# Two Helices on an Acidic Surface: Designing a Minibinder for a DUF1844 Domain Protein

## The target and its binding site

The target is a DUF1844 domain-containing protein from Mesoaciditogaceae, and the binder is a 74-residue minibinder.

Target sequence: MMEEENKTDNSEEERSKIYLSPKELISLTFEIIEEKVWISMGLVSDTDGNLHRSKEDAKFLIDILLKMSEVMDQKFEKQEVLEIKNQLSNLQLNFVNQFKEQ

Starting binder sequence: MTAREELKELRKAYEDLQKLIGRKIKKAEKKYKKNPEKHGEKLGMLLKGKLYIKNVYGFLEDKVIEKVKEEEAQ

Here is the predicted structure of the unmutated complex.
Amino acid sequence: MMEEENKTDNSEEERSKIYLSPKELISLTFEIIEEKVWISMGLVSDTDGNLHRSKEDAKFLIDILLKMSEVMDQKFEKQEVLEIKNQLSNLQLNFVNQFKEQ
Amino acid sequence: MTAREELKELRKAYEDLQKLIGRKIKKAEKKYKKNPEKHGEKLGMLLKGKLYIKNVYGFLEDKVIEKVKEEEAQ
């Protein structure tokens, strides 16, 4: 019989206690993608413990973040936008350093 | 892909995403300890995001478990 069929440690009552606004959802998504850029540059291990370096993946994800930031500029507070631009500058600098010969 | 394979993939994806968010939370906690006024909003968003993803995962897991029961009952 299948022991894997049981639910994880997550009840329906607990799930109803959290609301993530659209702005918060966008911010969360930005942070997740940003972490994947570091992984794709080979500077941080993936969650499986392995290095995964791909110029194509890193470039694609950075482009996505740049386009997101253009839209976020319109709706987010100045301090939040400044933080995002600083994160993007760091990603772009490290991208060039990691792939300058290719 | 069988429902059981789908359940395995879903659980792995959830575990991976939670590890990734956990790394972000640890970094945010360190910044928060040094300057709570500046970093509290980002830390709060990440903590809420972690719980939100747990909720979404539970919802998805329920549906896939039902598929497994249906497929393995045939």
């Amino acid at each position: 019989m299948m022991e894997e069929e049981n639910k994880t440690d997550n009840s329906e009552e607990e799930r109803s206690k959290i609301y993530l606004s659209p702005k918060e959802l966008i911010s969360l998504t930005f942070e997740i993608i940003e972490e994947k850029v570091w992984i794709s540059m080979g500077l941080v291990s993936d969650t499986d413990g392995n290095l995964h370096r791909s110029k194509e993946d890193a470039k694609f994800l950075i482009d996505i973040l740049l386009k997101m930031s253009e839209v976020m500029d319109q709706k987010f507070e100045k301090q939040e936008v400044l933080e995002i631009k600083n994160q993007l500058s760091n990603l772009q600098l490290n991208f060039v350093n990691q792939f300058k010969e290719q | 892909m069988t429902a059981r394979e789908e359940l395995k993939e879903l659980r792995k994806a959830y575990e991976d995403l939670q590890k990734l968010i956990g790394r972000k939370i640890k970094k945010a906690e360190k910044k928060y300890k040094k300057n709570p006024e500046k970093h509290g909003e980002k830390l709060g968003m990440l903590l809420k995001g972690k719980l939100y993803i747990k909720n979404v995962y539970g919802f998805l897991e329920d549906k896939v478990i039902e598929k497994v029961k249906e497929e393995e009952a045939q």

All structures and binding outcomes here are computed inferences; none has been observed in an experiment.

The site centers on a target helix running from Glu24 to Ile39. It carries acidic residues (Glu24, Glu31, Glu34, Glu35) beside hydrophobic ones (Leu28, Ile32). A second helix adds Glu80, Glu83 and Gln87, and two loops flank the site, one from Arg15 to Leu20 and one from Val44 to Thr47.

The binder lays two helices on this surface. In helix 1, Leu17, Leu20 and Ile21 meet target Ile32, while Arg23 and Lys24 pair with target glutamates. In helix 2, Lys42 and Lys48 also face glutamates, Met45 packs against Leu28, and Leu51, Tyr52 and Asn55 reach the Arg15 loop. This design is the first baseline.

## The central helix and the Arg15 loop

Trial 1 makes four mutations in binder helix 2: tyrosine in place of Lys42, histidine in place of Lys54, asparagine in place of Tyr57 and leucine in place of Glu61. Lys42 forms salt bridges with target Glu31 and Glu83. Lys54 and Tyr57 have no steady contact, and Glu61 only grazes target Lys7. The variant scores below the baseline, which stays. Its modelled placement is too uncertain to read new contacts. Tyrosine's lack of positive charge beside two glutamates may contribute, but four changes came together.

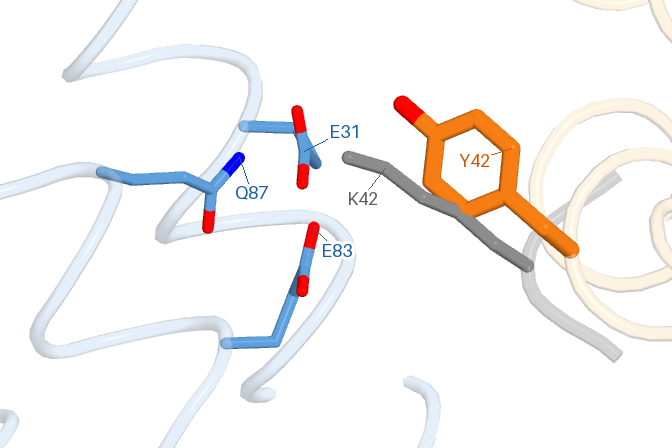
Tyrosine (orange) in place of Lys42 (gray), with target Glu31, Glu83 and Gln87 in blue. Only one of the repeated predictions is pictured each time, with dashes for its possible hydrogen bonds; the text goes by what most predictions agree on, which may be fewer bonds.

Trial 2 puts methionine in place of Leu7, asparagine in place of Leu20 and isoleucine in place of Val68. Leu20 packs against target Ile32, Glu35 and Lys36; Leu7 has only a marginal contact with target Glu4, and Val68 has none. The combination is a poorer predicted binder, so the baseline is unchanged. Again no dependable pose emerges. Polar asparagine probably suits the neighborhood of Ile32 less well than leucine, though the trial cannot separate the three mutations.

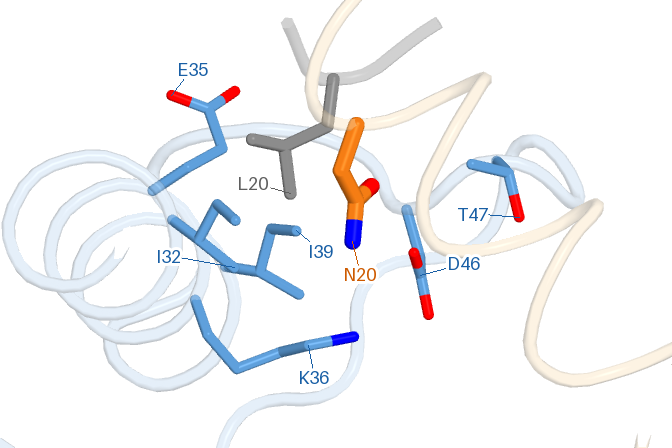
Asparagine in place of Leu20, with target Ile32, Glu35, Lys36, Ile39, Asp46 and Thr47.

Trial 3 turns to the part of helix 2 near the Arg15 loop, with phenylalanine in place of Leu51, glutamine in place of Tyr52 and histidine in place of Asn55. Leu51 packs on target Ile18 and Tyr52 on target Leu20, while the Asn55 side chain hydrogen-bonds to the backbone of Arg15. Together the mutations are predicted to diminish binding, and the baseline stands. The variant's contacts cannot be read with confidence. One plausible factor is that glutamine gives up an aromatic surface beside Leu20.

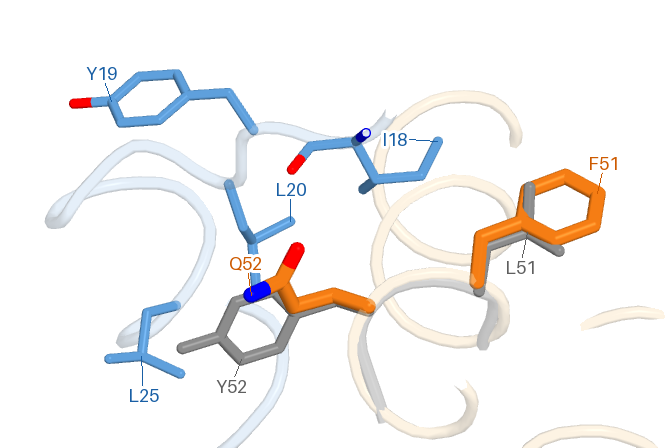
Phenylalanine in place of Leu51 and glutamine in place of Tyr52, laid onto the earlier design's pose, with target Ile18, Tyr19, Leu20 and Leu25.

## Helix 1 and the acidic patch

Trial 4 is a single mutation, methionine in place of Glu15, a helix 1 residue with no steady target contact. The variant scores about level with the baseline and is not carried forward. Met15 touches nothing steadily either. Elsewhere, Lys24 gains a hydrogen bond to the backbone of target Glu31 and Ile21 loses its packing on Ile32. A small effect is what one would expect where neither side chain engages the target.

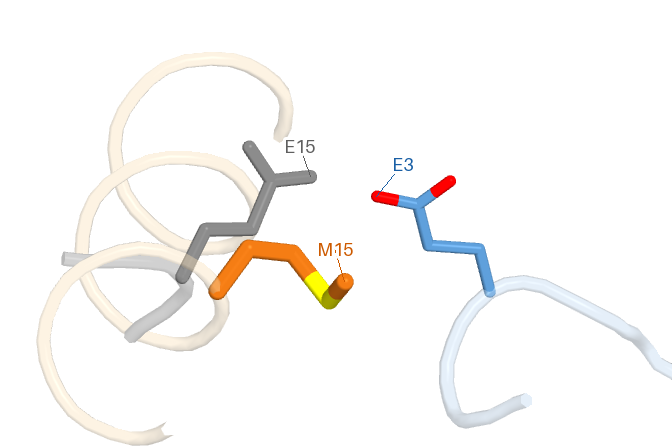
Methionine in place of Glu15, with target Glu3.

Trial 5 combines glutamate in place of Asp16, threonine in place of Lys24, serine in place of Lys42 and tryptophan in place of Tyr57. Asp16 hydrogen-bonds to target Thr47; Lys24 forms salt bridges with Glu31, Glu34 and Glu35; Lys42 pairs with Glu31 and Glu83; Tyr57 is free of steady contact. This set is a poorer predicted binder, and the baseline remains. No trustworthy interface is modelled. Two lysines facing glutamates become neutral, which is a likely part of the loss.

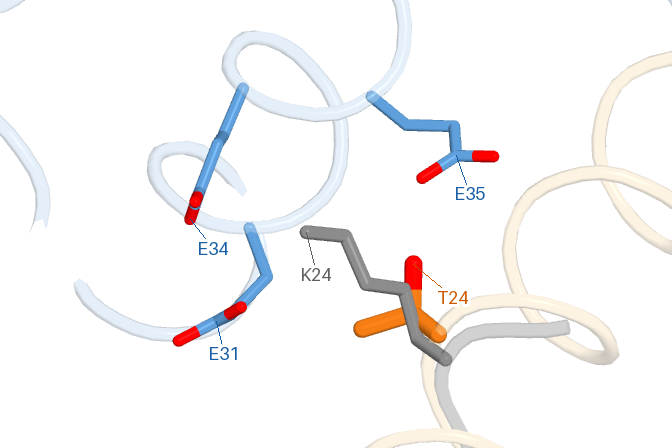
Threonine in place of Lys24, with target Glu31, Glu34 and Glu35.

Trial 6 returns to the same position alone, with arginine in place of Lys24. The lysine packs on target Glu31 and Glu35 and bridges to Glu31, Glu34 and Glu35. The mutation is predicted to boost binding, and the variant becomes the new baseline. Arg24 keeps all three salt bridges and also packs on Glu34, while neighboring Arg23 gains packing on Glu35 and a hydrogen bond to the backbone of Asp46. Arginine's larger charged group probably serves this acidic cluster better.

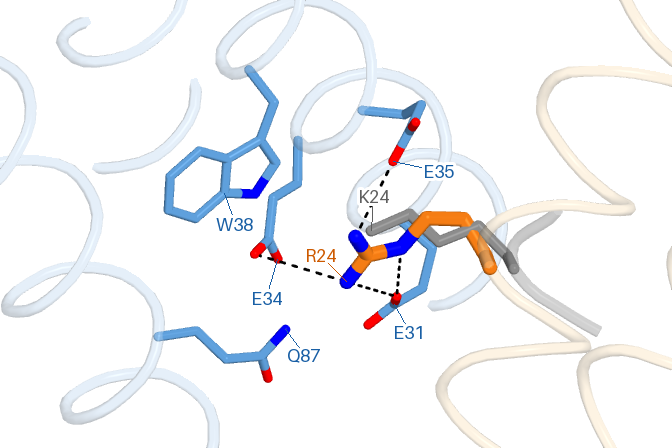
Arginine in place of Lys24, with target Glu31, Glu34, Glu35, Trp38 and Gln87.

Trial 7 tests glutamine in place of Arg24, arginine in place of Lys31 and aspartate in place of Lys42. Arg24 holds its three glutamates, Lys31 pairs with Glu83, and Lys42 pairs with Glu31 and Glu83 while hydrogen-bonding to Gln87. The variant scores far below the baseline, which is kept. Its pose is unreliable. Charge offers a likely reason: glutamine is neutral, and aspartate would place a negative group near glutamates.

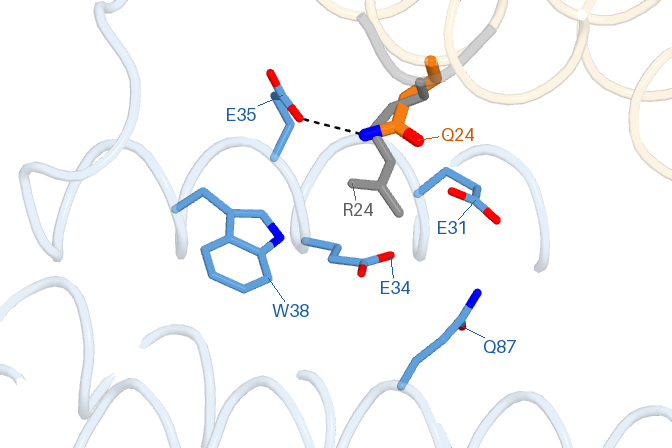
Glutamine in place of Arg24, with target Glu31, Glu34, Glu35, Trp38 and Gln87.

## From Ile32 to Arg15

Trial 8 has glycine in place of Leu17, whose side chain packs on target Ile32. The result is nearly indistinguishable from the baseline, so the leucine stays. Gly17 makes no steady contact, Lys19 loses its hydrogen bond to the backbone of Thr47, and Leu20 no longer packs on Glu35. Those losses would suggest a cost, and the contacts do not explain why the prediction shows so little.

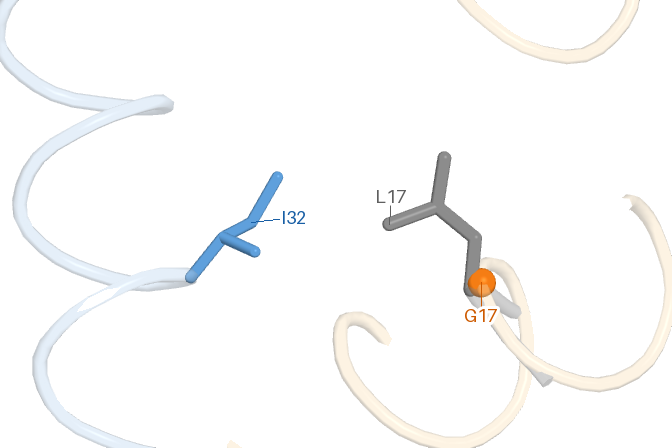
Glycine in place of Leu17, with target Ile32.

Trial 9 joins histidine in place of Arg24, isoleucine in place of Lys48 and tryptophan in place of Asn55. Lys48 bridges to target Glu24, hydrogen-bonds to the backbone of Tyr19 and packs on Leu20; Arg24 and Asn55 keep the roles already described. Predicted binding falls sharply, and the baseline holds. No new contacts can be trusted. Isoleucine cannot replace the positive charge facing Glu24, a probable but unisolated contributor.

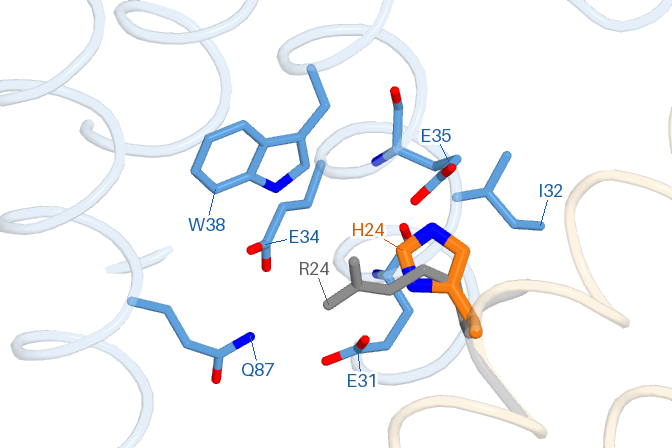
Histidine in place of Arg24, laid onto the earlier design's pose, with target Glu31, Ile32, Glu34, Glu35, Trp38 and Gln87.

Trial 10 brings back methionine in place of Glu15 and adds aspartate in place of Glu61. Neither original residue has a steady target contact. The pair is a better predicted binder and becomes the baseline. Since Met15 and Asp61 also make no steady contact, the interface does not explain the gain. Methionine alone made little difference on the earlier baseline, but that does not prove that aspartate deserves the credit.

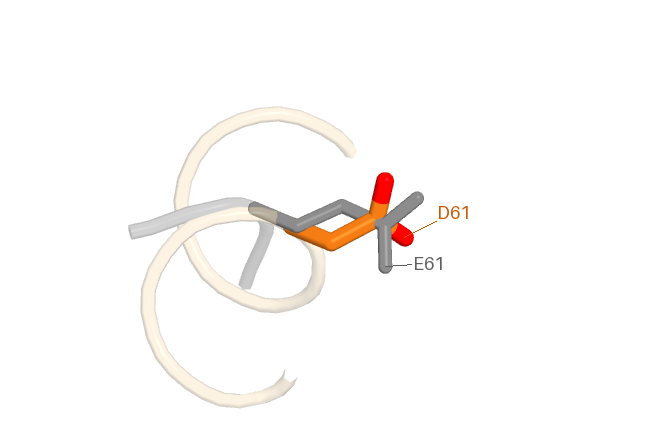
Aspartate in place of Glu61, with no target residue close enough to draw.

Trial 11 places lysine in place of Arg24, isoleucine in place of Lys48 and tyrosine in place of Gly58. Arg24 and Lys48 make their usual glutamate contacts, and Gly58 lies at the edge of contact with Arg15. The variant is a much poorer predicted binder, leaving the baseline as it was. The pose is not dependable. Lysine retains the charge at position 24, so the loss of charge at position 48 is a reasonable suspect, though tyrosine may matter too.

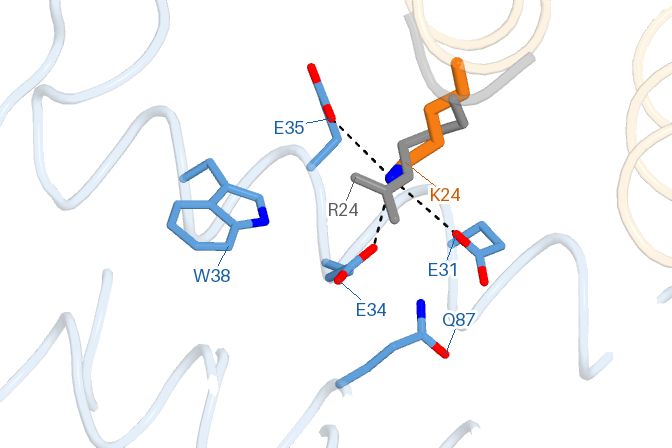
Lysine in place of Arg24, with target Glu31, Glu34, Glu35, Trp38 and Gln87.

## Leu28 and the positions away from the target

Trial 12 exchanges three residues: valine in place of Ile21, leucine in place of Lys31 and alanine in place of Phe59. Ile21 packs on target Leu28, while Lys31 and Phe59 make only faint contacts, with Glu83 and Arg15 respectively. The variant scores above the baseline and replaces it. Val21 packs on both Leu28 and Ile32, Leu31 has no steady contact, and Ala59 still only grazes Arg15. Valine's hydrophobic character suits its two neighbors, but the gain belongs to the set.

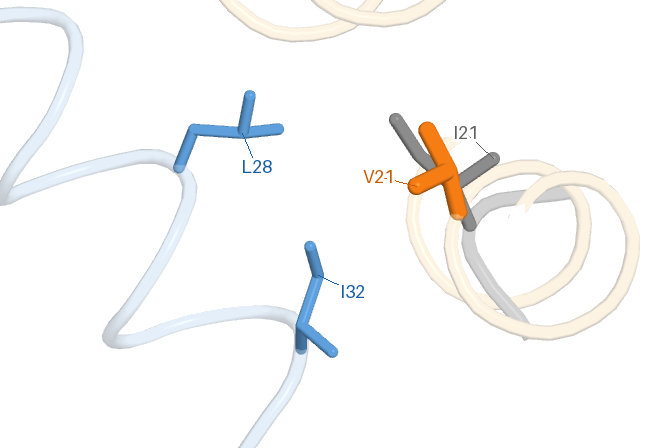
Valine in place of Ile21, with target Leu28 and Ile32.

Trial 13 introduces glutamine in place of Ala13, alanine in place of Gly44 and lysine in place of Glu70. None of the original residues touches the target steadily. The combination is predicted to boost binding and is carried forward. The new residues make no steady contact either, so the cause may lie within the binder itself; the contacts cannot settle it.

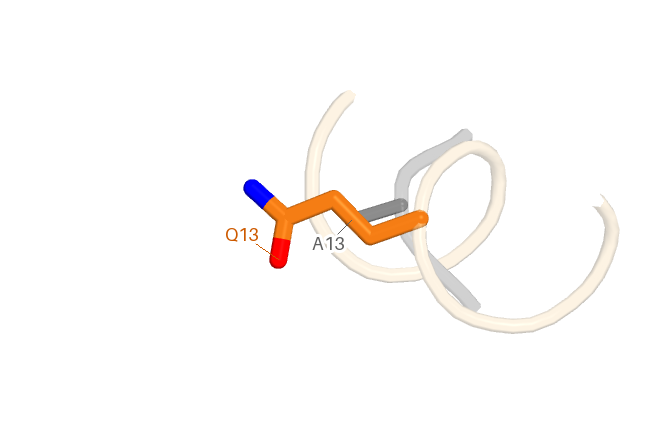
Glutamine in place of Ala13, with no target residue close enough to draw.

Trial 14 sets asparagine in place of Arg24, valine in place of Leu46 and phenylalanine in place of Tyr57. Arg24 engages Glu31, Glu34 and Glu35, Leu46 packs on Glu31, and Tyr57 has no steady contact. The outcome is a large predicted loss, and the baseline survives. The modelled pose is again uncertain. Asparagine is short and neutral, a poor match for three glutamates, although the other mutations may share the blame.

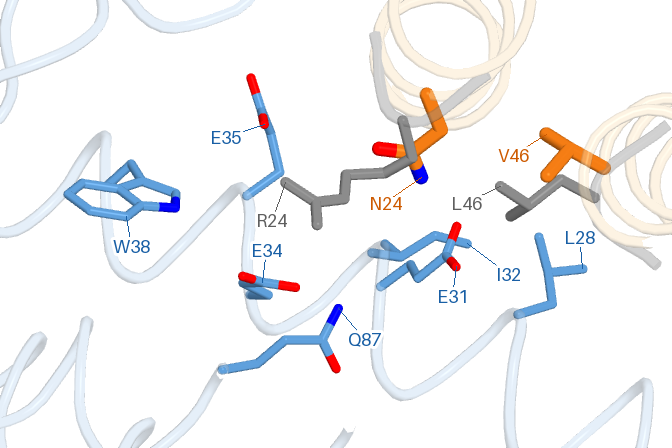
Asparagine in place of Arg24 and valine in place of Leu46, with target Leu28, Glu31, Ile32, Glu34, Glu35, Trp38 and Gln87.

## The two flanking loops

Trial 15 changes four helix 2 residues: isoleucine in place of Ala44, serine in place of Lys54, aspartate in place of Asn55 and glutamate in place of Asp62. Asn55 packs on Arg15 and hydrogen-bonds to its backbone, Asp62 bridges to Arg15, and the other two lack steady contacts. This is a better predicted binder and the new baseline. Asp55 now forms a salt bridge with Arg15, packs on Lys17 and hydrogen-bonds to the backbone of Ile18. Ser54 grazes Arg15, Ile44 and Glu62 have no steady contact, and Ile53 loses its packing on Leu28. Aspartate's negative charge suits this basic loop, but its share of the gain is unknown.

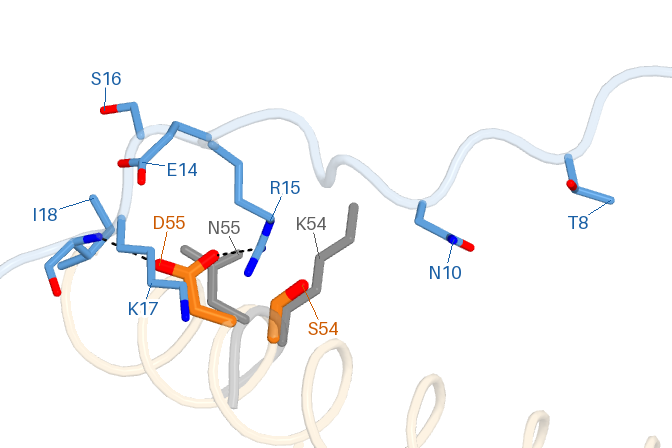
Aspartate in place of Asn55 and serine in place of Lys54, with target Thr8, Asn10, Glu14, Arg15, Ser16, Lys17 and Ile18.

Trial 16 pairs glutamate in place of Lys19 with leucine in place of Lys27. Lys19 packs on target Thr47 and hydrogen-bonds to its backbone; Lys27 bridges to Glu35. Predicted binding is essentially unchanged, and the baseline is retained. Glu19 still packs on Thr47 without the hydrogen bond, and Leu27 has no steady contact. The preserved packing may soften the loss, but the contacts do not fully explain the near tie.

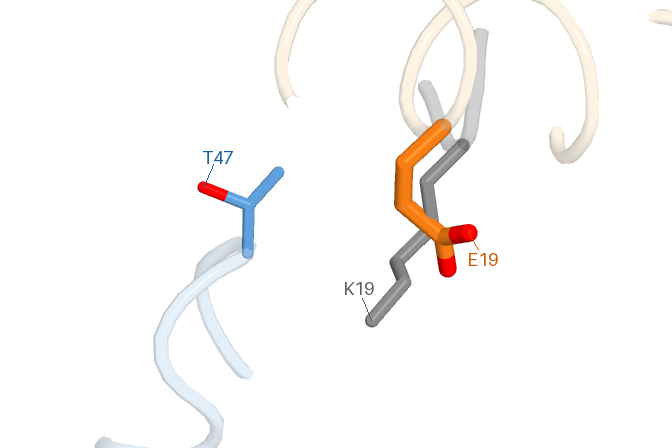
Glutamate in place of Lys19, with target Thr47.

## The final design

The overall best is the baseline set in trial 15, which scores far above the starting design in predicted binding.

Final binder sequence: MTAREELKELRKQYMDLQKLVGRRIKKAEKLYKKNPEKHGEKLIMLLKGKLYISDVYGALDEKVIEKVKKEEAQ

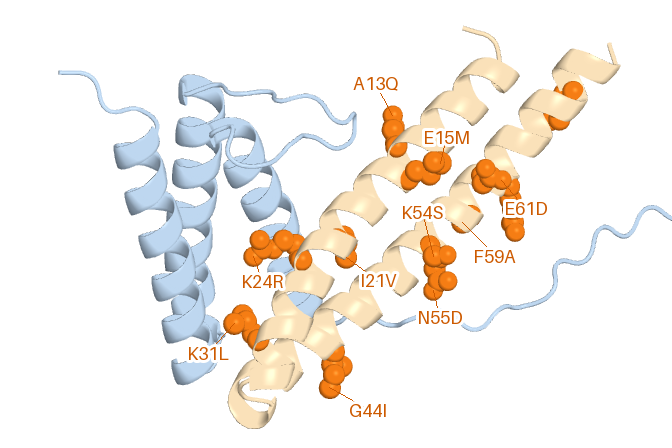
The whole final complex, with the target pale blue, the binder pale orange and the side chains that differ from the start as orange spheres.

## What this target wants from a binder

The predictions favor positive charge against the acidic helix. Position 24 is the clearest case: arginine outscores lysine in a direct comparison, and every set that replaces that arginine scores far lower, though always with other mutations present. Lysine at 42 and 48 also looks worth keeping. Tyrosine, serine and aspartate at 42, and isoleucine at 48, appear only in losing sets, so their individual costs are unknown. Arg23, never mutated, contacts Glu35 and the Ser45–Asp46 backbone throughout the final interface.

Hydrophobic side chains suit the surface around Leu28 and Ile32. Valine at 21 and the untested Met45 fill this role, while leucine at 20 is a sensible choice that was never tested alone. Leu17 seems more dispensable. Near Ile18 and Leu20, the predictions favor retaining Leu51 and Tyr52, with the same caution about combined mutations. At position 55, aspartate offers a negative partner for Arg15; histidine and tryptophan occur only in losing sets.

The main things to avoid are neutral or acidic replacements facing the glutamates, and polar ones beside the hydrophobic patch. Positions without target contact still deserve attention, since some sets of mutations there raise predicted binding for reasons the interface does not reveal.